Tuning a minibinder against a class II aldolase/adducin domain protein

Our target is a class II aldolase/adducin N-terminal domain-containing protein from Pseudomonadota.

Target sequence: MTQTSRPLDSAILDQVEQARRDFAKAFRVLKETRTITATNTLQAYLRVPASDLVIALRAPSPWADDQGIRAAVVSHDGTVHLDETLAPGASLDTSKEAGSGKRYALVFQERPEVNLVVHVHTPYLGGWAGAHRVLPLRYAASQRVTLARELPIYIDRRQSEPSFIVEAIKANPHTPGLLEANGGATFWGEGILPVARLILLVEEGAYFQALAENLGGSQEFGPGVLEQQWKMTGLWDEGRKLLEAVA

Starting binder sequence: GSEDVEELIYLAQELRYAEIYAKMEYDRPFVRQRMRTLLRRLRRAARNYKSPRLRRIARRLARRLRRLMRRYR

Folding the sequences together gives this model.
């Protein structure tokens, strides 16, 4: 049975408004810092709590006449419930967002702690993805915020990206994203602004590491760096607990 | 002290990534080489870390990696 669109209550509409504002800020910052590429590929899928609904937000095409940030609300079955790009009175049947709620539905269903999935194109993460290389985290500012050692790379398209994401999180719950071979990157987390900040840091690290490859190769952190960085964020104690769990 | 803890946290996380890559259609020689490098580091930790407790943890991680490597072929 095809689900029909449903009315959205004021709490959901308030969340849409806040998400649009956060996304607009994230897009402006990432664009102005040249963190995202010329195609403006920045796509966010934000969980509506206690529901099968997702707020979908996209940076506008650089070719679009309308450069405003527009949101949609979609459900995991692909039904569209709101699309701000449509003209007043237009049927939701005409929405380009039809089916988009399926894209990361598996991630939201399998990982209740994931509130947001973001797909993004950035120059240096794109370079690592095109090289089919994992990205080790060797930049202090990005390593500071995660116990993850690297971004894995999704290469084999016979497995779906969402299923690869679920497996990566199961194997290492600290992993905040991945590279998509010959494409960009996908990140996940709690909310739009924290994930956007992480994208910026990880892209800057990818840039420095790409330069280092021409200067003799990027290096692991020297002694004491991880302890220093992880103490700044409280992750040192979490990492020690990880070792106690192995004991 | 704390430098052994720092490295062992890193190596424990490295094992989790080896588990990801073993399940995926990754370049098998590349994955095998990373597993061998990790095993060498864990065995060195198991011999050389100052703390007997940390040496024991390193041995357990090494055994887990060896089981993974046998399954991976």
């Amino acid at each position: 049975m095809t689900q029909t669109s449903r009315p959205l209550d004021s709490a959901i509409l308030d969340q849409v408004e806040q998400a649009r504002r956060d996304f607009a800020k994230a897009f402006r910052v990432l664009k102005e810092t040249r963190t995202i590429t010329a195609t403006n590929t920045l796509q966010a899928y934000l969980r509506v709590p206690a529901s099968d609904l997702v707020i979908a937000l996209r940076a506008p095409s650089p070719w679009a006449d309308d450069q405003g940030i527009r949101a949609a609300v979609v459900s995991h079955d692909g039904t569209v419930h709101l699309d701000e790009t449509l003209a007043p009175g237009a049927s939701l049947d005409t929405s380009k967002e039809a089916g988009s709620g399926k894209r990361y539905a598996l991630v939201f269903q399998e990982r209740p702690e994931v509130n947001l999935v973001v797909h993004v194109h950035t120059p240096y993460l794109g370079g690592w993805a095109g090289a089919h290389r994992v990205l080790p985290l060797r930049y202090a500012a990005s390593q500071r915020v995660t116990l993850a050692r690297e971004l894995p790379i999704y290469i084999d398209r016979r497995q779906s990206e969402p299923s690869f994401i679920v497996e990566a999180i199961k194997a290492n719950p600290h992993t905040p994203g991945l590279l998509e071979a010959n494409g960009g990157a996908t990140f996940w987390g709690e909310g739009i602004l924290p994930v956007a900040r992480l994208i910026l840091l990880v892209e800057e690290g990818a840039y420095f590491q790409a330069l280092a490859e021409n200067l003799g190769g990027s290096q692991e952190f020297g002694p004491g760096v991880l302890e220093q960085q992880w103490k700044m964020t409280g992750l040192w104690d979490e990492g020690r607990k990880l070792l106690e769990a192995v004991a | 002290g704390s430098e052994d803890v720092e490295e062992l946290i890193y190596l424990a996380q490295e094992l989790r990534y080896a588990e990801i890559y073993a399940k995926m259609e990754y370049d098998r020689p590349f994955v095998r080489q990373r597993m061998r490098t990790l095993l060498r580091r864990l065995r060195r930790a198991a011999r050389n870390y100052k703390s007997p407790r940390l040496r024991r943890i390193a041995r357990r991680l090494a055994r887990r990696l060896r089981r993974l490597m046998r399954r991976y072929r």

Every structure and outcome we discuss is a computed prediction, and none has been checked at the bench.

We begin with I9V, Y17F and I20E in the binder's first helix. Ile9 nestles against the target's Trp230, Trp236, Gly239 and Leu243. Tyr17 hydrogen-bonds to target Thr175 and the Glu150 backbone, and Ile20 rests on target Phe164, Ala168 and Ala171. The variant is predicted to bind far more weakly, and it cannot be placed reliably. A charge on that nonpolar patch may be costly, though the mutations cannot be judged separately. The starting design remains the incumbent, our best so far.

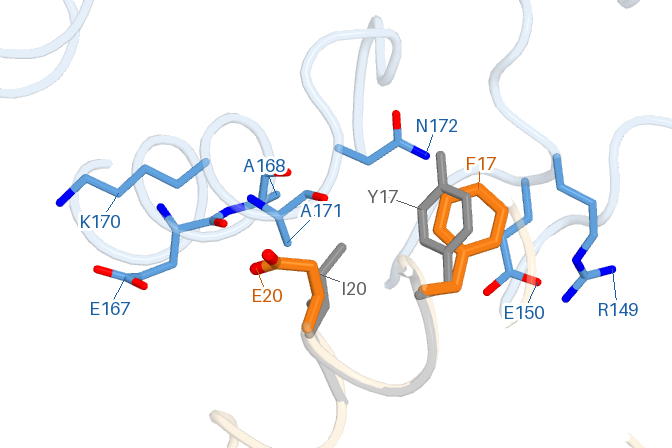
Y17F and I20E laid onto the starting pose near target Glu150, Ala168 and Ala171, with old side chains gray, new ones orange and target residues blue. Throughout, dashed lines are the polar contacts of just the one model drawn; the text goes by what most predictions agree on, which may be fewer bonds.

Next comes Y21H alone. Tyr21 lies against the target's Val134, Glu150 and Pro152 and hydrogen-bonds to Glu150. This mutation is computed to be favorable, and we carry it forward. His21 keeps the hydrogen bond but gives up the packing, while binder Glu14 loses its salt bridge to target Arg149. A smaller polar ring may suit the site, but the contacts don't explain the gain.

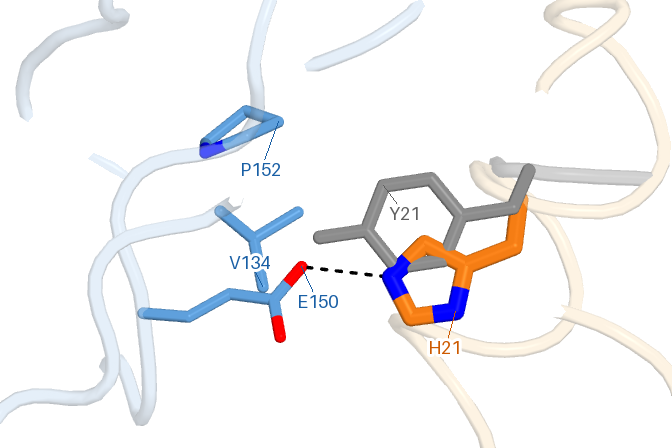
Y21H beside target Val134, Glu150 and Pro152.

Now consider S2Y, R60F and L61V. Ser2 hydrogen-bonds to target Glu227, and Arg60 and Leu61, in the binder's third helix, touch target Val246. We get a much poorer predicted binder and set it aside. With no trustworthy pose, we can only suspect that the rings crowd the interface or that valine leaves a gap.

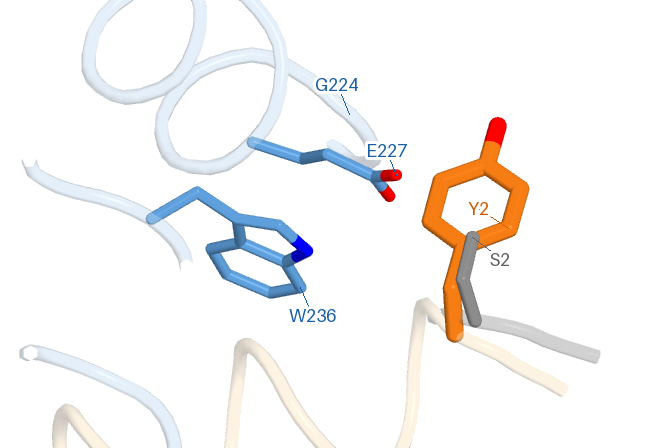
S2Y near target Gly224, Glu227 and Trp236.

Step four takes Y17F by itself. In the incumbent, Tyr17 lies along target Ala148, Arg149 and Glu150 and hydrogen-bonds to Asn172 and Thr175. The phenylalanine version is predicted to bind more weakly. Its ring covers much the same surface and reaches target Pro152, but the hydrogen bonds vanish. The hydroxyl evidently earns its place, so tyrosine stays.

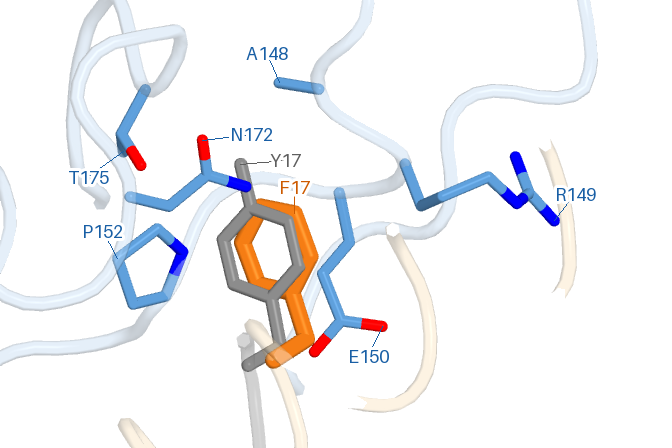
Y17F among target Arg149, Glu150, Asn172 and Thr175.

We turn to S2G with M24N. Ser2 has its bond to target Glu227, and Met24, at the far end of the first helix, leans on target Phe164. The pair is computed to be strongly unfavorable, and its pose is too uncertain to read. Glycine may loosen the helix, and asparagine is probably a poor partner for an aromatic ring. Neither is kept.

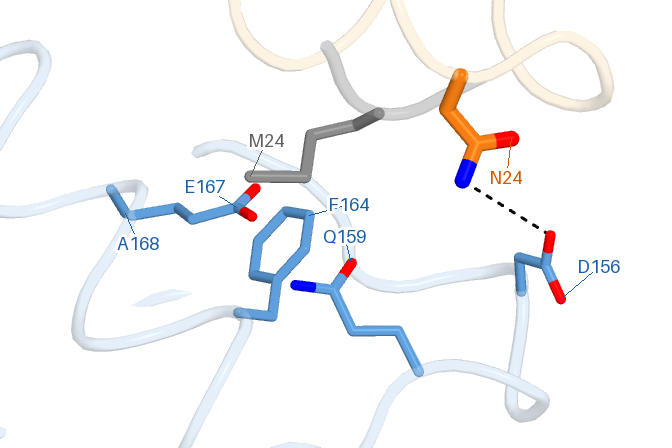
M24N near target Gln159, Phe164 and Glu167.

Step six combines S2L and I57T, replacing that same serine and a third-helix isoleucine that meets target Leu243, Val246 and Ala247. The result is a poorer predicted binder than the incumbent. Leu2 finds no lasting partner, and Thr57 retains only target Val246. The missing hydrogen bond, the reduced nonpolar cover or both could be responsible.

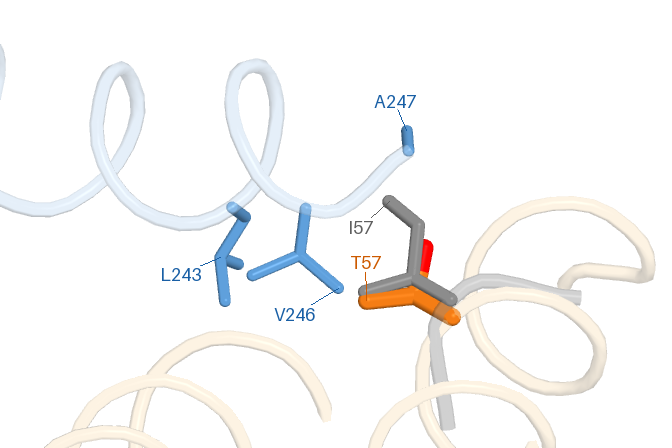
I57T facing target Leu243, Val246 and Ala247.

What about V5D with M24H? Val5, in the first helix, sits against target Trp236 and Arg240, and Met24 against target Phe164. This design is predicted to bind more weakly and is dropped. Yet Asp5 forms a salt bridge with target Arg240, and His24 hydrogen-bonds to target Gln159 while still touching Phe164. Perhaps those bonds don't repay the cost of stripping water from polar groups.

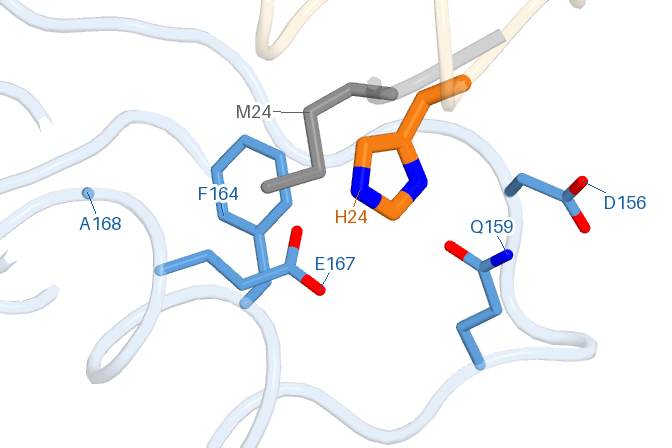
M24H with target Gln159, Phe164 and Glu167.

In step eight, M24V alone changes the binder's contact with target Phe164. It is computed to be unfavorable. Valine still touches the ring, but binder Tyr26 loses its hydrogen bond to the backbone of target Ile153. A short, branched side chain may fit the helix end less well and disturb the adjoining loop. We retain methionine.

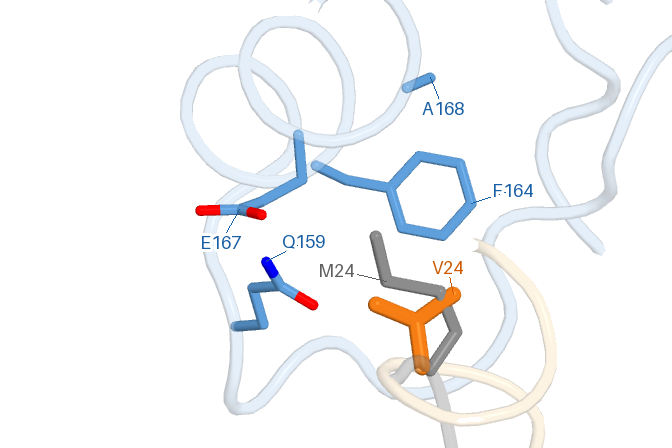
M24V next to target Phe164, Glu167 and Ala168.

Then we have M24L and Y26Q. While Met24 meets target Phe164, Tyr26 reaches from the binder's loop to target Val134, Ile153 and Ile155. Together they make a poorer predicted binder, so the incumbent stands. Leu24 still meets Phe164, and Gln26 bonds to the target backbone at Ile153 and Ile155 but misses Val134. Extra hydrogen bonding may not make up for losing the aromatic ring or methionine's flexibility.

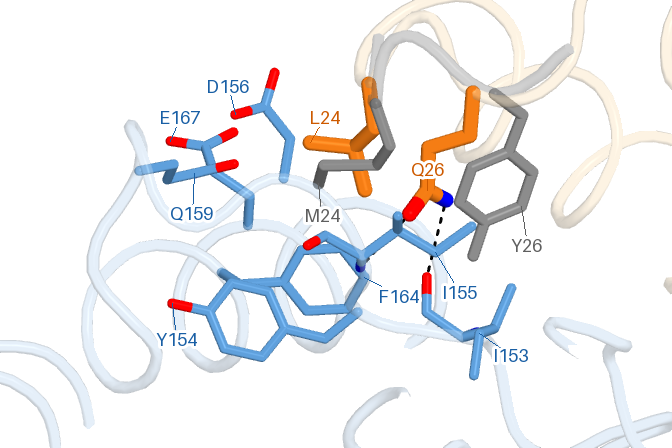
Y26Q and M24L alongside target Ile153, Ile155 and Phe164.

Step ten is Y26N, at the tyrosine that covers that nonpolar patch and bonds to the target's Ile153 backbone. The variant is predicted to bind more weakly. Asn26 only grazes target Asp156, so it seems too short to do tyrosine's work, and Tyr26 remains.

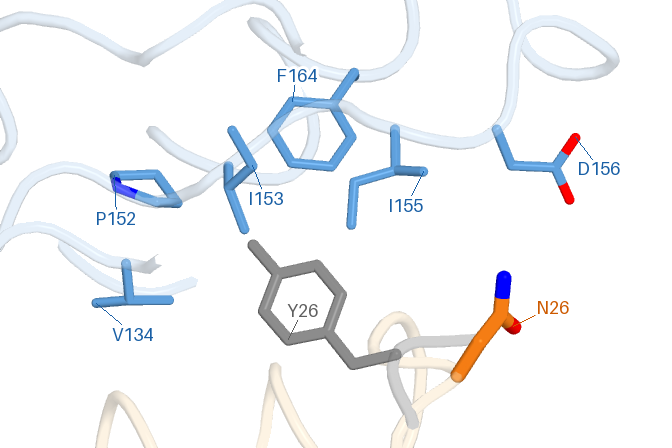
Y26N near target Val134, Ile153, Ile155 and Asp156.

Back in the first helix, we have A12L and I20M. Ala12 just brushes target Leu243, and Ile20 contacts target Ala168 and Ala171. This pair is predicted to bind more tightly and gives us a new incumbent. Leu12 reaches target Leu242 and Val246, while Met20 adds target Pro152, Phe164 and Glu167 to isoleucine's partners. Longer nonpolar side chains plausibly fill spare room, although we can't divide the credit.

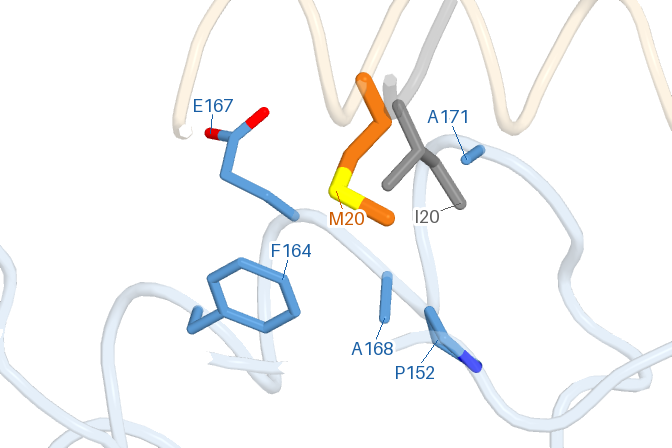
I20M among target Pro152, Phe164, Glu167, Ala168 and Ala171.

Step twelve brings V5I, L8A and E25Q. Val5 touches target Trp236 and Arg240, and Leu8 touches target Leu243. Glu25, in the binder's loop, hydrogen-bonds to the target backbone at Ile155 and Asp156. The combination is a better predicted binder, and all three mutations join the incumbent. Ile5 and Ala8 keep the same partners, while Gln25 loses those bonds and merely skims target Ile153 and Ile155. Binder Gln13 also switches a hydrogen bond from target Asn172 to His174. The contacts offer no clear explanation, though removing a negative charge near target Asp156 or adding bulk against Trp236 might help.

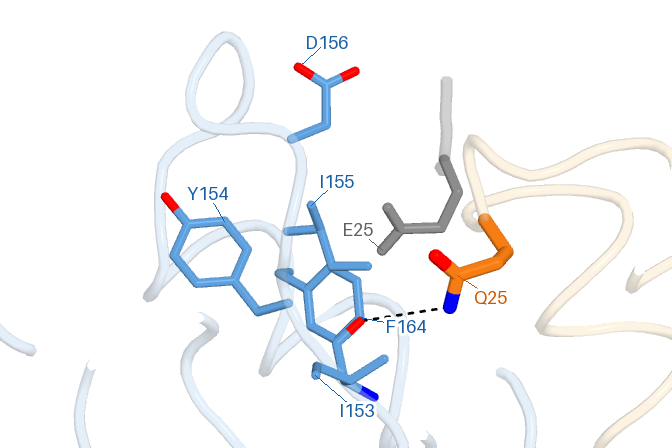
E25Q beside target Ile153, Ile155 and Asp156.

Next are H21Y, M24N and Y26Q. At this point His21 bonds to target Glu150, Met24 lies on target Phe164 and Glu167, and Tyr26 on target Ile155. The set is computed to be unfavorable and is discarded. Tyr21 recovers its original packing, Asn24 bonds to target Gln159, and Gln26 makes only glancing contact. Earlier single mutations favored the incumbent's residue at each position, so the cost may be shared.

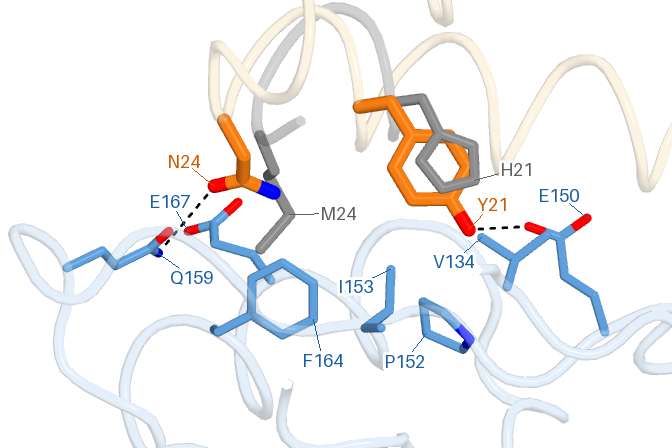
H21Y and M24N with target Glu150, Pro152, Gln159 and Phe164.

Step fourteen restores starting residues through I5V, M20I and Q25E. Ile5 touches target Trp236 and Arg240, Met20 spans target Pro152, Ala168 and Ala171, and Gln25 hardly engages. The reverted design is predicted to bind more weakly. Val5 has the same partners, but Ile20 misses Pro152 and Glu25 holds no stable contact. That fits a benefit from methionine's reach without isolating it, and the incumbent is unchanged.

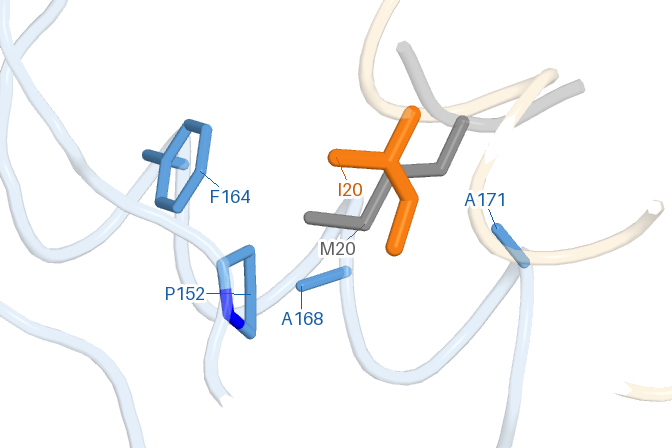
M20I facing target Pro152, Phe164, Ala168 and Ala171.

Now take I9F and M20Y. Ile9 sits among target Trp230, Trp236, Gly239, Arg240 and Leu243, and Met20 covers target Pro152, Ala168 and Ala171. This is a far poorer predicted binder. Phe9 picks up target Leu147 and Leu242 but loses Trp236, Arg240 and Leu243, and Tyr20 trades target Ala171 for Glu167. Binder Gln13 also loses its bond to the target's Leu147 backbone. One or both rings are probably too bulky, and we keep neither.

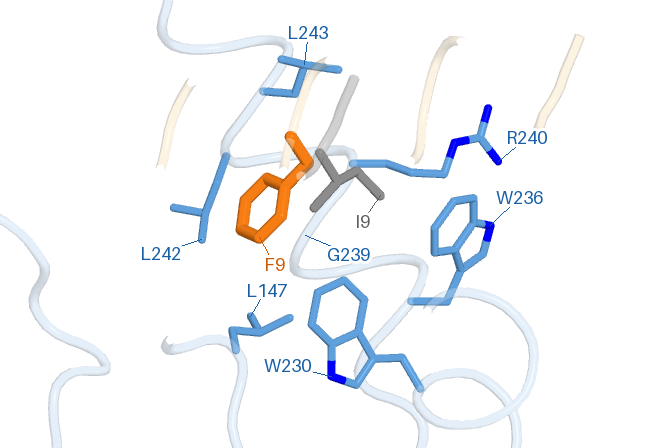
I9F among target Leu147, Trp230, Trp236, Leu242 and Leu243.

Our best design is therefore the one from step twelve, carrying V5I, L8A, A12L, I20M, Y21H and E25Q. It is predicted to bind far more tightly than the start, with a confidently modelled interface.

Final binder sequence: GSEDIEEAIYLLQELRYAEMHAKMQYDRPFVRQRMRTLLRRLRRAARNYKSPRLRRIARRLARRLRRLMRRYR

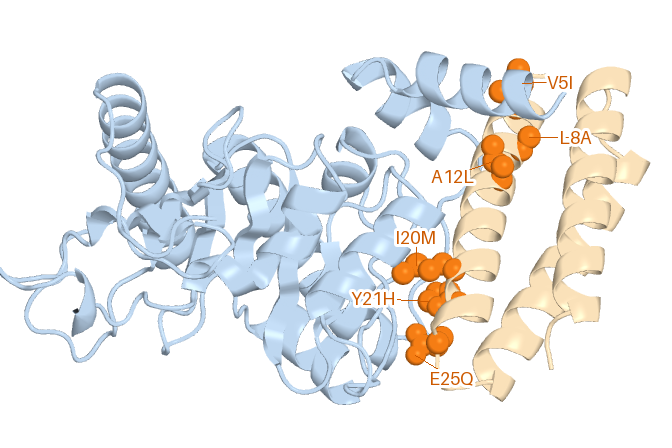
The final complex, with the target pale blue, the binder pale orange and side chains that differ from the start as orange spheres.

So what does this target want? The predictions favor a first helix with nonpolar side chains of the right size: binder Ile5 and Ile9 against target Trp236, Leu12 against target Leu242 and Val246, and flexible methionines at 20 and 24 over target Pro152, Ala168 and Phe164. The binder's Ile57 and Leu61 add cover at target Val246. Of these choices, only Met24 is supported by a mutation made alone.

Among polar contacts, the predictions favor binder Tyr17, bonded to target Thr175, and histidine over tyrosine at 21, facing target Glu150. Binder Ser2 keeps its bond to target Glu227, and the loop does best with Tyr26 and, less certainly, a neutral residue at 25. The models lean against designs with large rings at 9 and 20, acids at 5 or 20, or shorter or more polar replacements at 24, 26 and 57, even when a new hydrogen bond or salt bridge appears.